A nanobody against sulfurtransferase TusA

The starting design was a 117-residue nanobody (VHH), modelled against a mostly helical face of the sulfurtransferase TusA with all three CDRs in contact. Every structure and every effect on binding described here came from computational prediction of the complex, with nothing measured.

Target sequence: MQADAVLDARGLLCPMPIVKLSQKIKTMDSGQVLEVQADDKGAAVDIPAWCQKTGNIYLGSEAGSNYTSYYVKKS

Starting design: QLQLVESGGGLVQAGGSMRLSCAASGSIVDAWDGWHRQAPGKQRELVAAIGHYHIRIDDSVKGRFTISRDNTKNTVYLQMNSLKVEDTAVYYCARYVAYGDDLDVYWGQGTQVTVSS

This is the structural model for those sequences.
């Protein structure tokens, strides 16, 4: 999946990936897609939940070699 | 300058309750804050975190601990109920600050919580 920006949150444990996500997405325009790279197991639950609460769109995830890419579309 | 000051720790009997407070020098409204703990011989671990639209509570304390904040006092609270001996640890308040591609964590000095059987 293609993204307009990439956020590196690898090596960060909960809640740090969500903290970075919440700040990075403020710099983006509506409709843009952010790729969040995280290896914290909690991110798989936290990122979709954060999207639901904030009204942003969770597009899904893709497994990488040692991390997962999560795709979020700014509403 | 950001300052975080914990209070409220001490000795409590198993099954008891305790509330920790963390006074922040900066505005709490848009802040991300949390409580971590470190037991002897263990790594510091997340207990609970709170942001504008998000609350995370670690599974080990879910149903027993609650995180909240009072915007008028710039204070974050950790309410601990049904305390167990394994909850004994130094509890640290944290503020998470992200900018650009970086993230910093600011820590308080810590407050000891000791749960006796």
């Amino acid at each position: 999946m293609q993204a307009d920006a990439v956020l590196d949150a690898r090596g960060l444990l909960c809640p740090m990936p969500i903290v970075k996500l919440s700040q990075k997405i403020k710099t983006m325009d509506s409709g843009q897609v952010l790729e969040v790279q995280a290896d914290d197991k909690g991110a798989a639950v936290d990122i979709p939940a954060w999207c639901q609460k904030t009204g942003n769109i969770y597009l899904g995830s893709e497994a990488g070699s040692n991390y997962t890419s999560y795709y979020v579309k700014k509403s | 300058q950001l300052q975080l000051v914990e209070s409220g720790g001490g000795l409590v009997q198993a099954g008891g309750s305790m509330r920790l407070s963390c006074a922040a020098s900066g505005s709490i409204v848009d802040a991300w804050d949390g409580w971590h703990r470190q037991a002897p011989g263990k790594q510091r671990e997340l207990v609970a975190a709170i942001g504008h639209y998000h609350i995370r509570i670690d599974d080990s304390v879910k149903g027993r601990f609650t995180i909240s904040r009072d915007n008028t006092k710039n204070t974050v609270y950790l309410q601990m109920n049904s305390l167990k001996v394994e909850d004994t640890a130094v509890y640290y308040c944290a503020r998470y600050v992200a900018y650009g591609d970086d993230l910093d964590v600011y820590w308080g000095q810590g407050t000891q919580v000791t749960v006796s059987s």

From CDR3, Tyr96, Leu103 and Val105 together covered the target's hydrophobic Pro15, Met16 and Val19. The binder's Ala98 lay against target Val19, Lys20 and Gln23, and its Asp101 made a backbone hydrogen bond to that lysine. Trp32 of CDR1 rested on target Ile18, Val19 and Trp50 and hydrogen-bonded to Ser22.

In CDR2, Ala49, Tyr53, His54 and Arg56 touched the target's Pro15, Thr54, Asp46 and Cys14, respectively, and the arginine also formed a salt bridge with Asp46. Framework Leu46 leaned on the target loop at Cys14 and Pro15.

The first mutant, with leucine in place of the binder's Ala98, underperformed the starting design in silico. Alanine had fitted against target Val19, Lys20 and Gln23, whereas the mutant could not be placed reliably. The larger side chain may have been hard to accommodate against the helix.

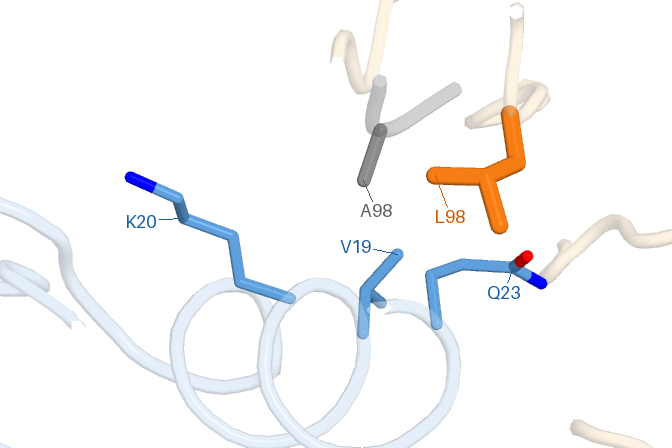
Leucine (orange) in place of Ala98 (gray), overlaid on the earlier pose, with target Val19, Lys20 and Gln23 in blue. These views use one predicted model apiece and draw its polar contacts as dashes; only those that persist from model to model count as bonds in the text.

Leucine in place of Val105 was predicted to diminish binding sharply. Valine had touched target Met16, and no dependable pose emerged with leucine. Both are hydrophobic, so valine's shorter, beta-branched shape probably mattered.

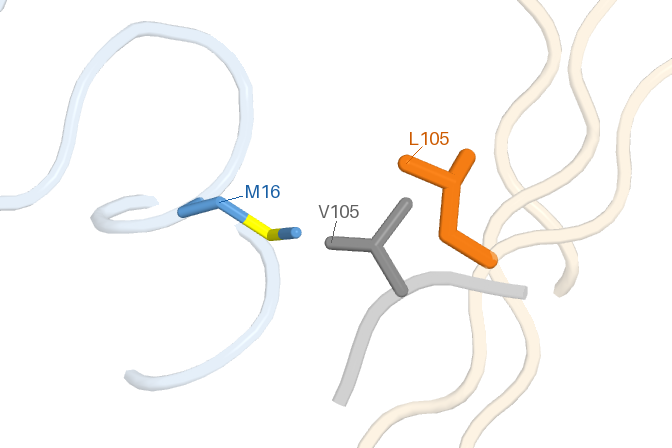
Leucine in place of Val105, beside target Met16.

With aspartate in place of His52 in CDR2, the modelled interface improved, and this mutant became the running best. Neither side chain held a consistent contact with the target, so the contacts did not explain the gain.

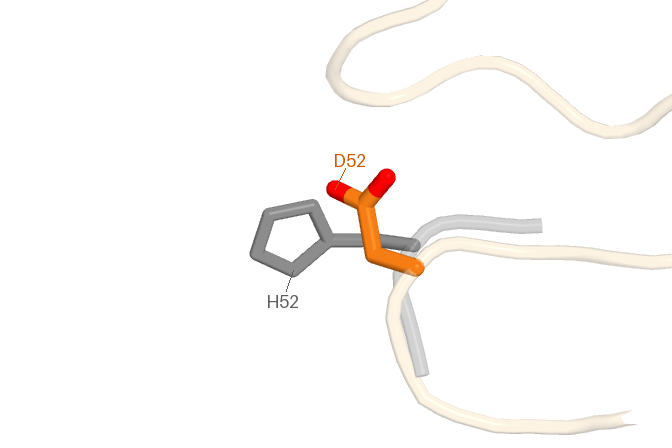
Aspartate in place of His52, with no target residue near enough to draw.

Tryptophan in place of Tyr96 was expected to give a much weaker binder than the running best. Tyrosine had covered target Pro15, Met16 and Val19, while the mutant's placement was uncertain. The broader indole ring may have suited this patch poorly.

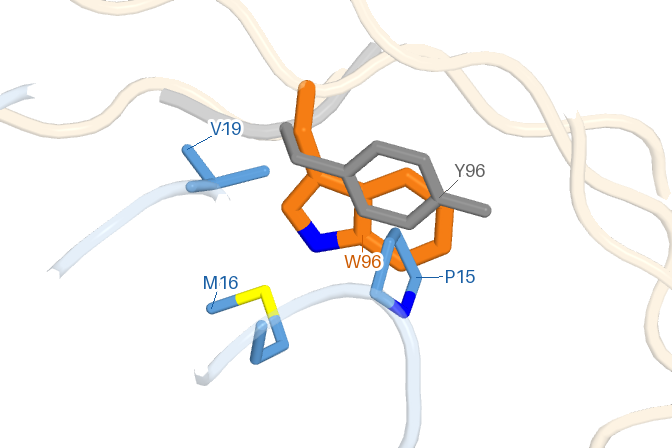
Tryptophan in place of Tyr96, with target Pro15, Met16 and Val19.

The modelled interface deteriorated greatly with valine in place of Leu103. Leucine had spanned target Met16, Val19 and Lys20, and the mutant found no convincing pose. Being a carbon shorter, valine perhaps could not reach across that surface.

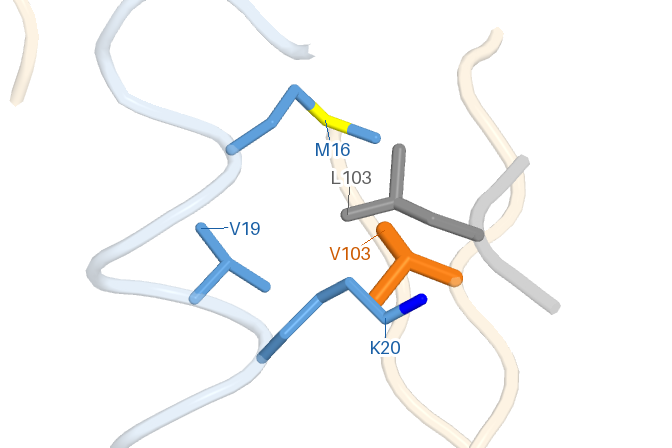
Valine in place of Leu103, near target Met16, Val19 and Lys20.

Methionine in place of Trp32 underperformed in silico. It kept target Ile18 and Val19 and added Pro15, but gave up Trp50 and the hydrogen bond to Ser22. The binder's Leu103 also slipped off target Lys20. A flexible thioether apparently replaced only part of what the indole offered, a broad face combined with a hydrogen-bond donor.

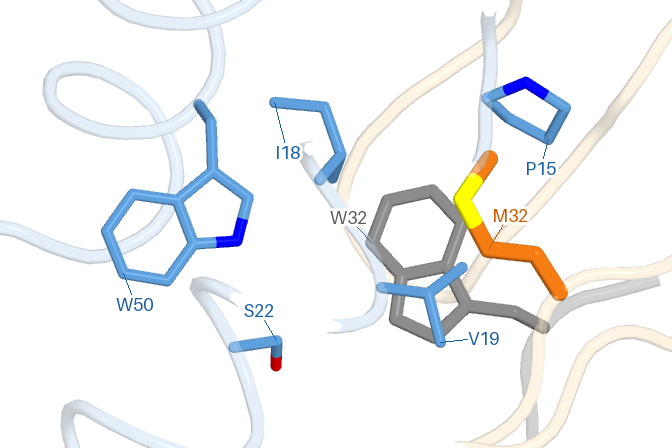
Methionine in place of Trp32, among target Pro15, Ile18, Val19, Ser22 and Trp50.

Tryptophan in place of His54 was predicted to boost binding. Histidine had touched only target Asp46, with a hydrogen bond. Tryptophan lost that bond but lay against Ile18, Asp46, Trp50 and Lys53, probably burying more nonpolar surface. Nearby, the binder's Arg56 gained packing against target Asp46, while its Tyr53 left target Thr54. The change joined Asp52 in the running best.

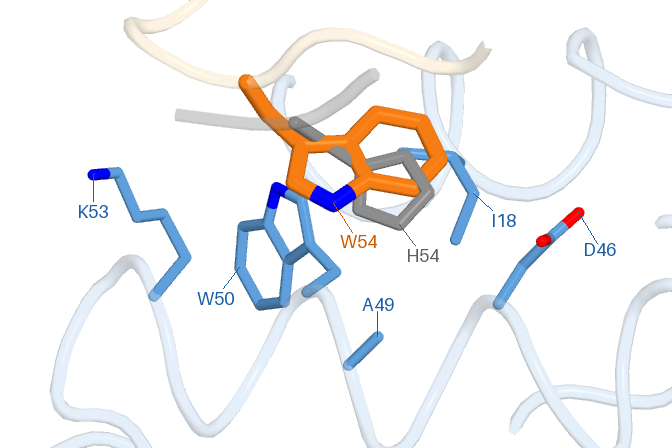
Tryptophan in place of His54, with target Ile18, Asp46, Ala49, Trp50 and Lys53.

Phenylalanine in place of Tyr96 underperformed the new running best by a wide margin in silico. Tyrosine had sat on target Pro15, Met16 and Val19, and removing just its hydroxyl left no trustworthy pose. That suggested a role for the hydroxyl, although no hydrogen bond to the target had appeared to explain it.

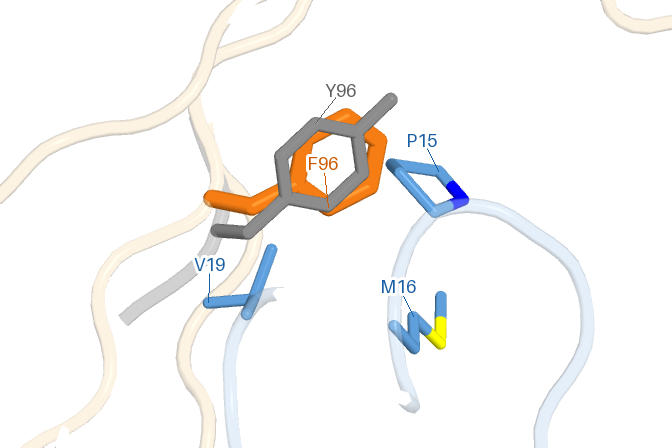
Phenylalanine in place of Tyr96, facing target Pro15, Met16 and Val19.

Tryptophan in place of Tyr96, now in a binder carrying Trp54, was again predicted to diminish binding severely. Tyrosine's packing against target Pro15, Met16 and Val19 gave way to an unresolved pose. Taken with the phenylalanine result, this implied that an aromatic ring alone was insufficient.

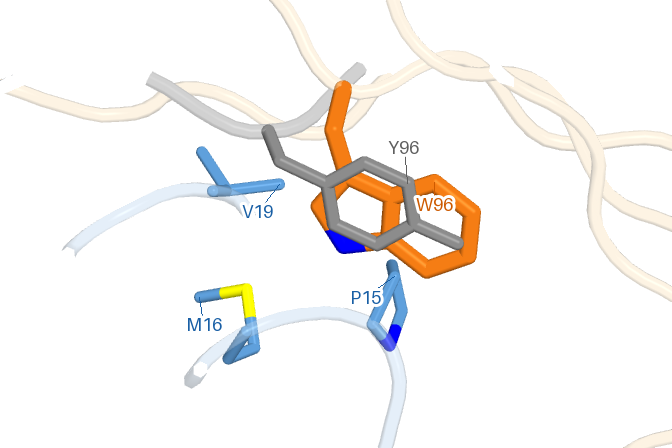
Tryptophan in place of Tyr96, alongside target Pro15, Met16 and Val19.

With tyrosine in place of the binder's Ala49, the modelled interface deteriorated steeply. Alanine had touched only target Pro15. Tyrosine kept that contact, reached Cys14 and hydrogen-bonded to Asp46, but the binder's Arg56 lost its hold on Cys14. The ring may have intruded on the arginine's site, costing more than the new contacts were worth.

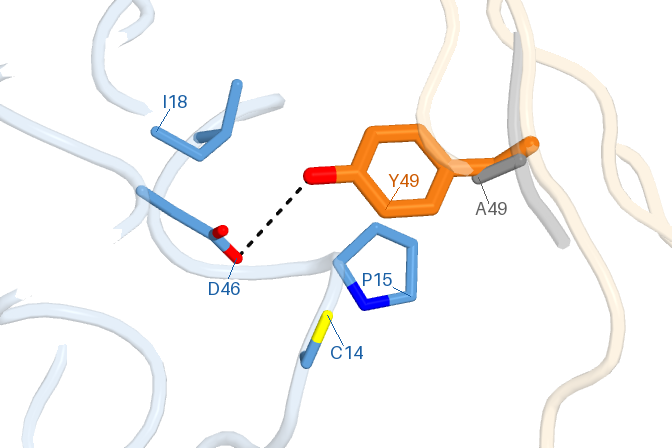
Tyrosine in place of binder Ala49, near target Cys14, Pro15, Ile18 and Asp46.

A far weaker binder was expected from threonine in place of Arg56. Arginine had lain against target Cys14 and Asp46 and formed a salt bridge with the latter, and the mutant had no reliable placement. Short, neutral threonine presumably lacked both the reach and the charge to engage that carboxylate.

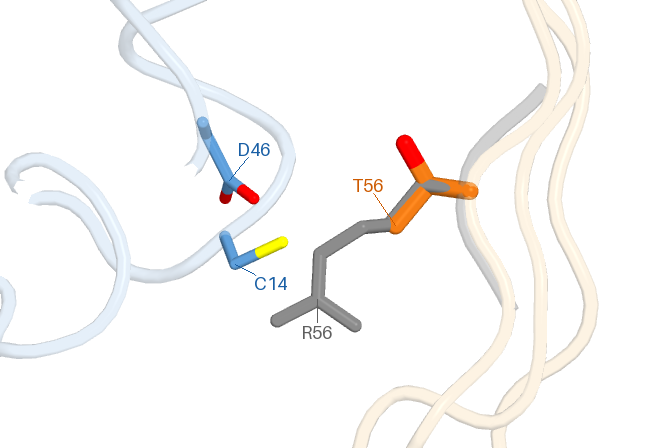
Threonine in place of Arg56, overlaid on the earlier pose, with target Cys14 and Asp46.

Glycine in place of Tyr53 outperformed the running best in silico. The tyrosine had by then no stable target contact, and glycine only grazed target Lys53, but the binder's neighbouring Asp52 gained a hydrogen bond to target Trp50. Less bulk or a freer backbone may have let CDR2 settle closer. Gly53 was carried forward with Asp52 and Trp54.

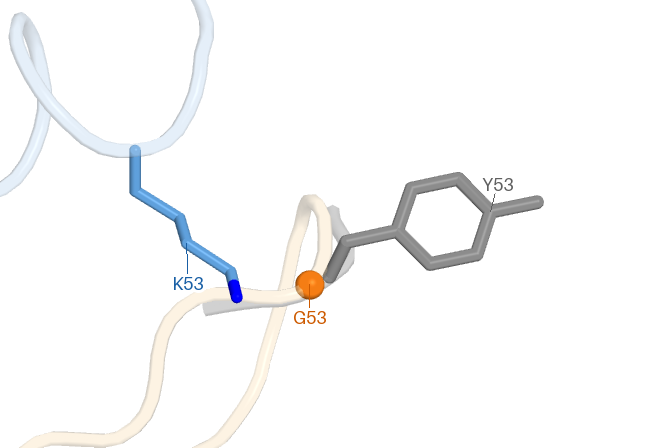
Glycine in place of binder Tyr53, beside target Lys53.

Proline in place of Ala98 was predicted to diminish binding. Alanine had been touching target Lys20 and Gln23, and proline traded Lys20 for Val19. The binder's Asp101 gained target Leu7 and Lys24, while its Asp52 exchanged the hydrogen bond to target Trp50 for a salt bridge with Lys26. Effects so far apart suggested that the rigid proline had shifted how the nanobody sat.

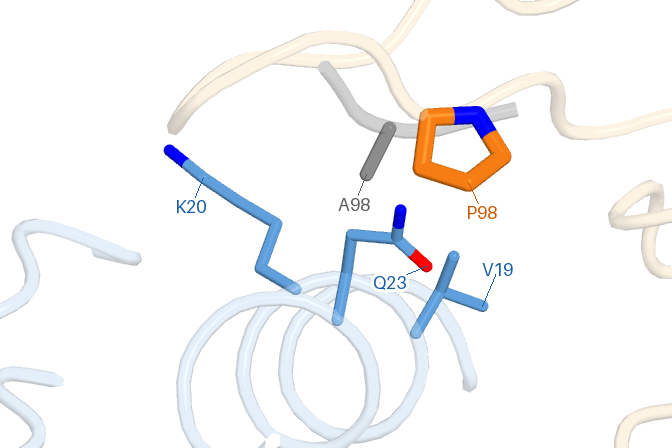
Proline in place of Ala98, with target Val19, Lys20 and Gln23.

On the Gly53 background, tryptophan in place of Tyr96 underperformed heavily in silico. Tyrosine here touched target Pro15 and Val19, and tryptophan added Met16, while the binder's Asp30 gained a salt bridge with target Lys26. However, binder Val105 lost target Met16, Ala98 lost target Lys20, and Asp52 lost its bond to target Trp50. The larger ring seemed to fit at the expense of other contacts.

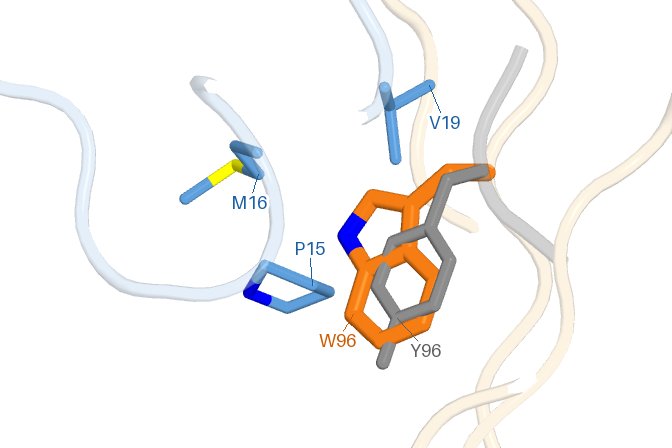
Tryptophan in place of Tyr96, shown with target Pro15, Met16 and Val19.

Proline in place of Trp32 made the modelled interface deteriorate drastically. Of the tryptophan's contacts with target Ile18, Val19, Ser22 and Trp50, only Val19 survived. The binder's Trp54 left target Asp46 and Lys53 and picked up Val19, and its Asp52 no longer bonded to target Trp50. As with methionine, losing the indole appeared to unsettle other parts of the interface.

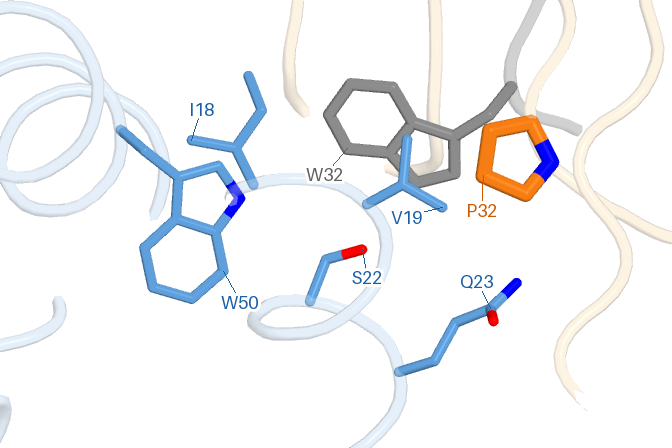
Proline in place of Trp32, among target Ile18, Val19, Ser22, Gln23 and Trp50.

The mutant with isoleucine in place of Asp52 was expected to be a much weaker binder. Aspartate by now hydrogen-bonded to target Ser22 and Trp50, which an isoleucine side chain cannot do, and the replacement merely brushed Lys26 and Thr54. Packing was also lost between binder Trp54 and target Lys53, and between binder Arg56 and target Asp46. The carboxylate had probably come to anchor CDR2.

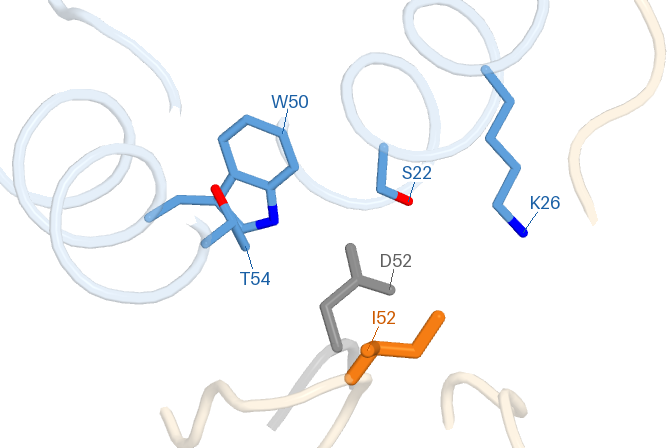
Isoleucine in place of Asp52, with target Ser22, Lys26, Trp50 and Thr54.

Leucine in place of Ala98, retried with the three CDR2 changes present, again underperformed in silico. It touched target Lys20 and Gln23 just as alanine had, and the binder's Asp52 gained a salt bridge with target Lys26, so the contacts left the decline unexplained.

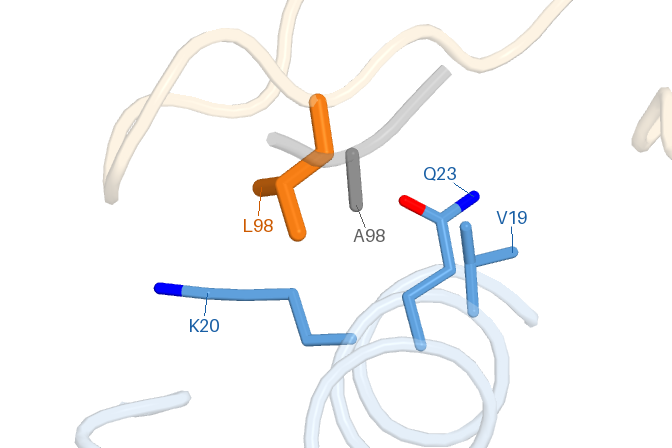
Leucine in place of Ala98, near target Val19, Lys20 and Gln23.

The best design overall carried aspartate in place of His52, glycine in place of Tyr53 and tryptophan in place of His54. Its interface was predicted with confidence, and it was expected to be a far stronger binder than the starting design.

Final design: QLQLVESGGGLVQAGGSMRLSCAASGSIVDAWDGWHRQAPGKQRELVAAIGDGWIRIDDSVKGRFTISRDNTKNTVYLQMNSLKVEDTAVYYCARYVAYGDDLDVYWGQGTQVTVSS

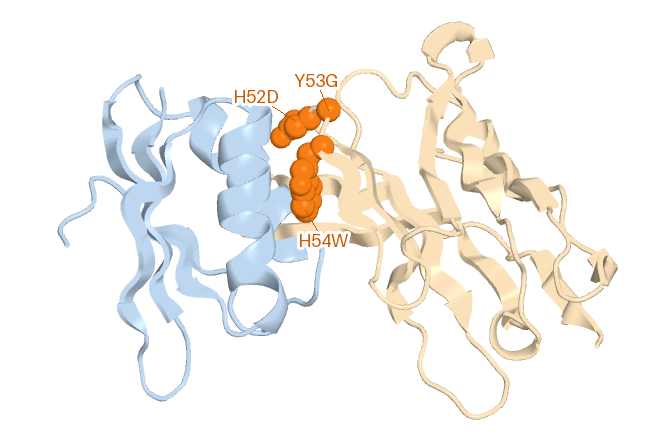
The whole final complex, with the target pale blue, the binder pale orange and the side chains that differ from the start as orange spheres.

Against TusA, the predictions favored closely fitted cover of the target's hydrophobic Pro15, Met16, Ile18, Val19 and Trp50. On the binder, that meant tryptophan at 32 and 54, tyrosine specifically at 96, leucine at 103 and valine at 105. They also favored two polar anchors, arginine at 56 to pair with target Asp46 and aspartate at 52 to hydrogen-bond with target Ser22 and Trp50. Small residues fared best in between, with alanine at 49 and 98 and glycine at 53.

The predictions argued against adding bulk at binder positions 49 or 98, giving up the indole at 32, removing either polar anchor, or assuming that conservative changes at 96, 103 and 105 were safe. New contacts alone were a poor guide, since several mutants gained them and still underperformed in silico. The room for predicted improvement lay in CDR2 positions 52 to 54, which had started out only lightly engaged.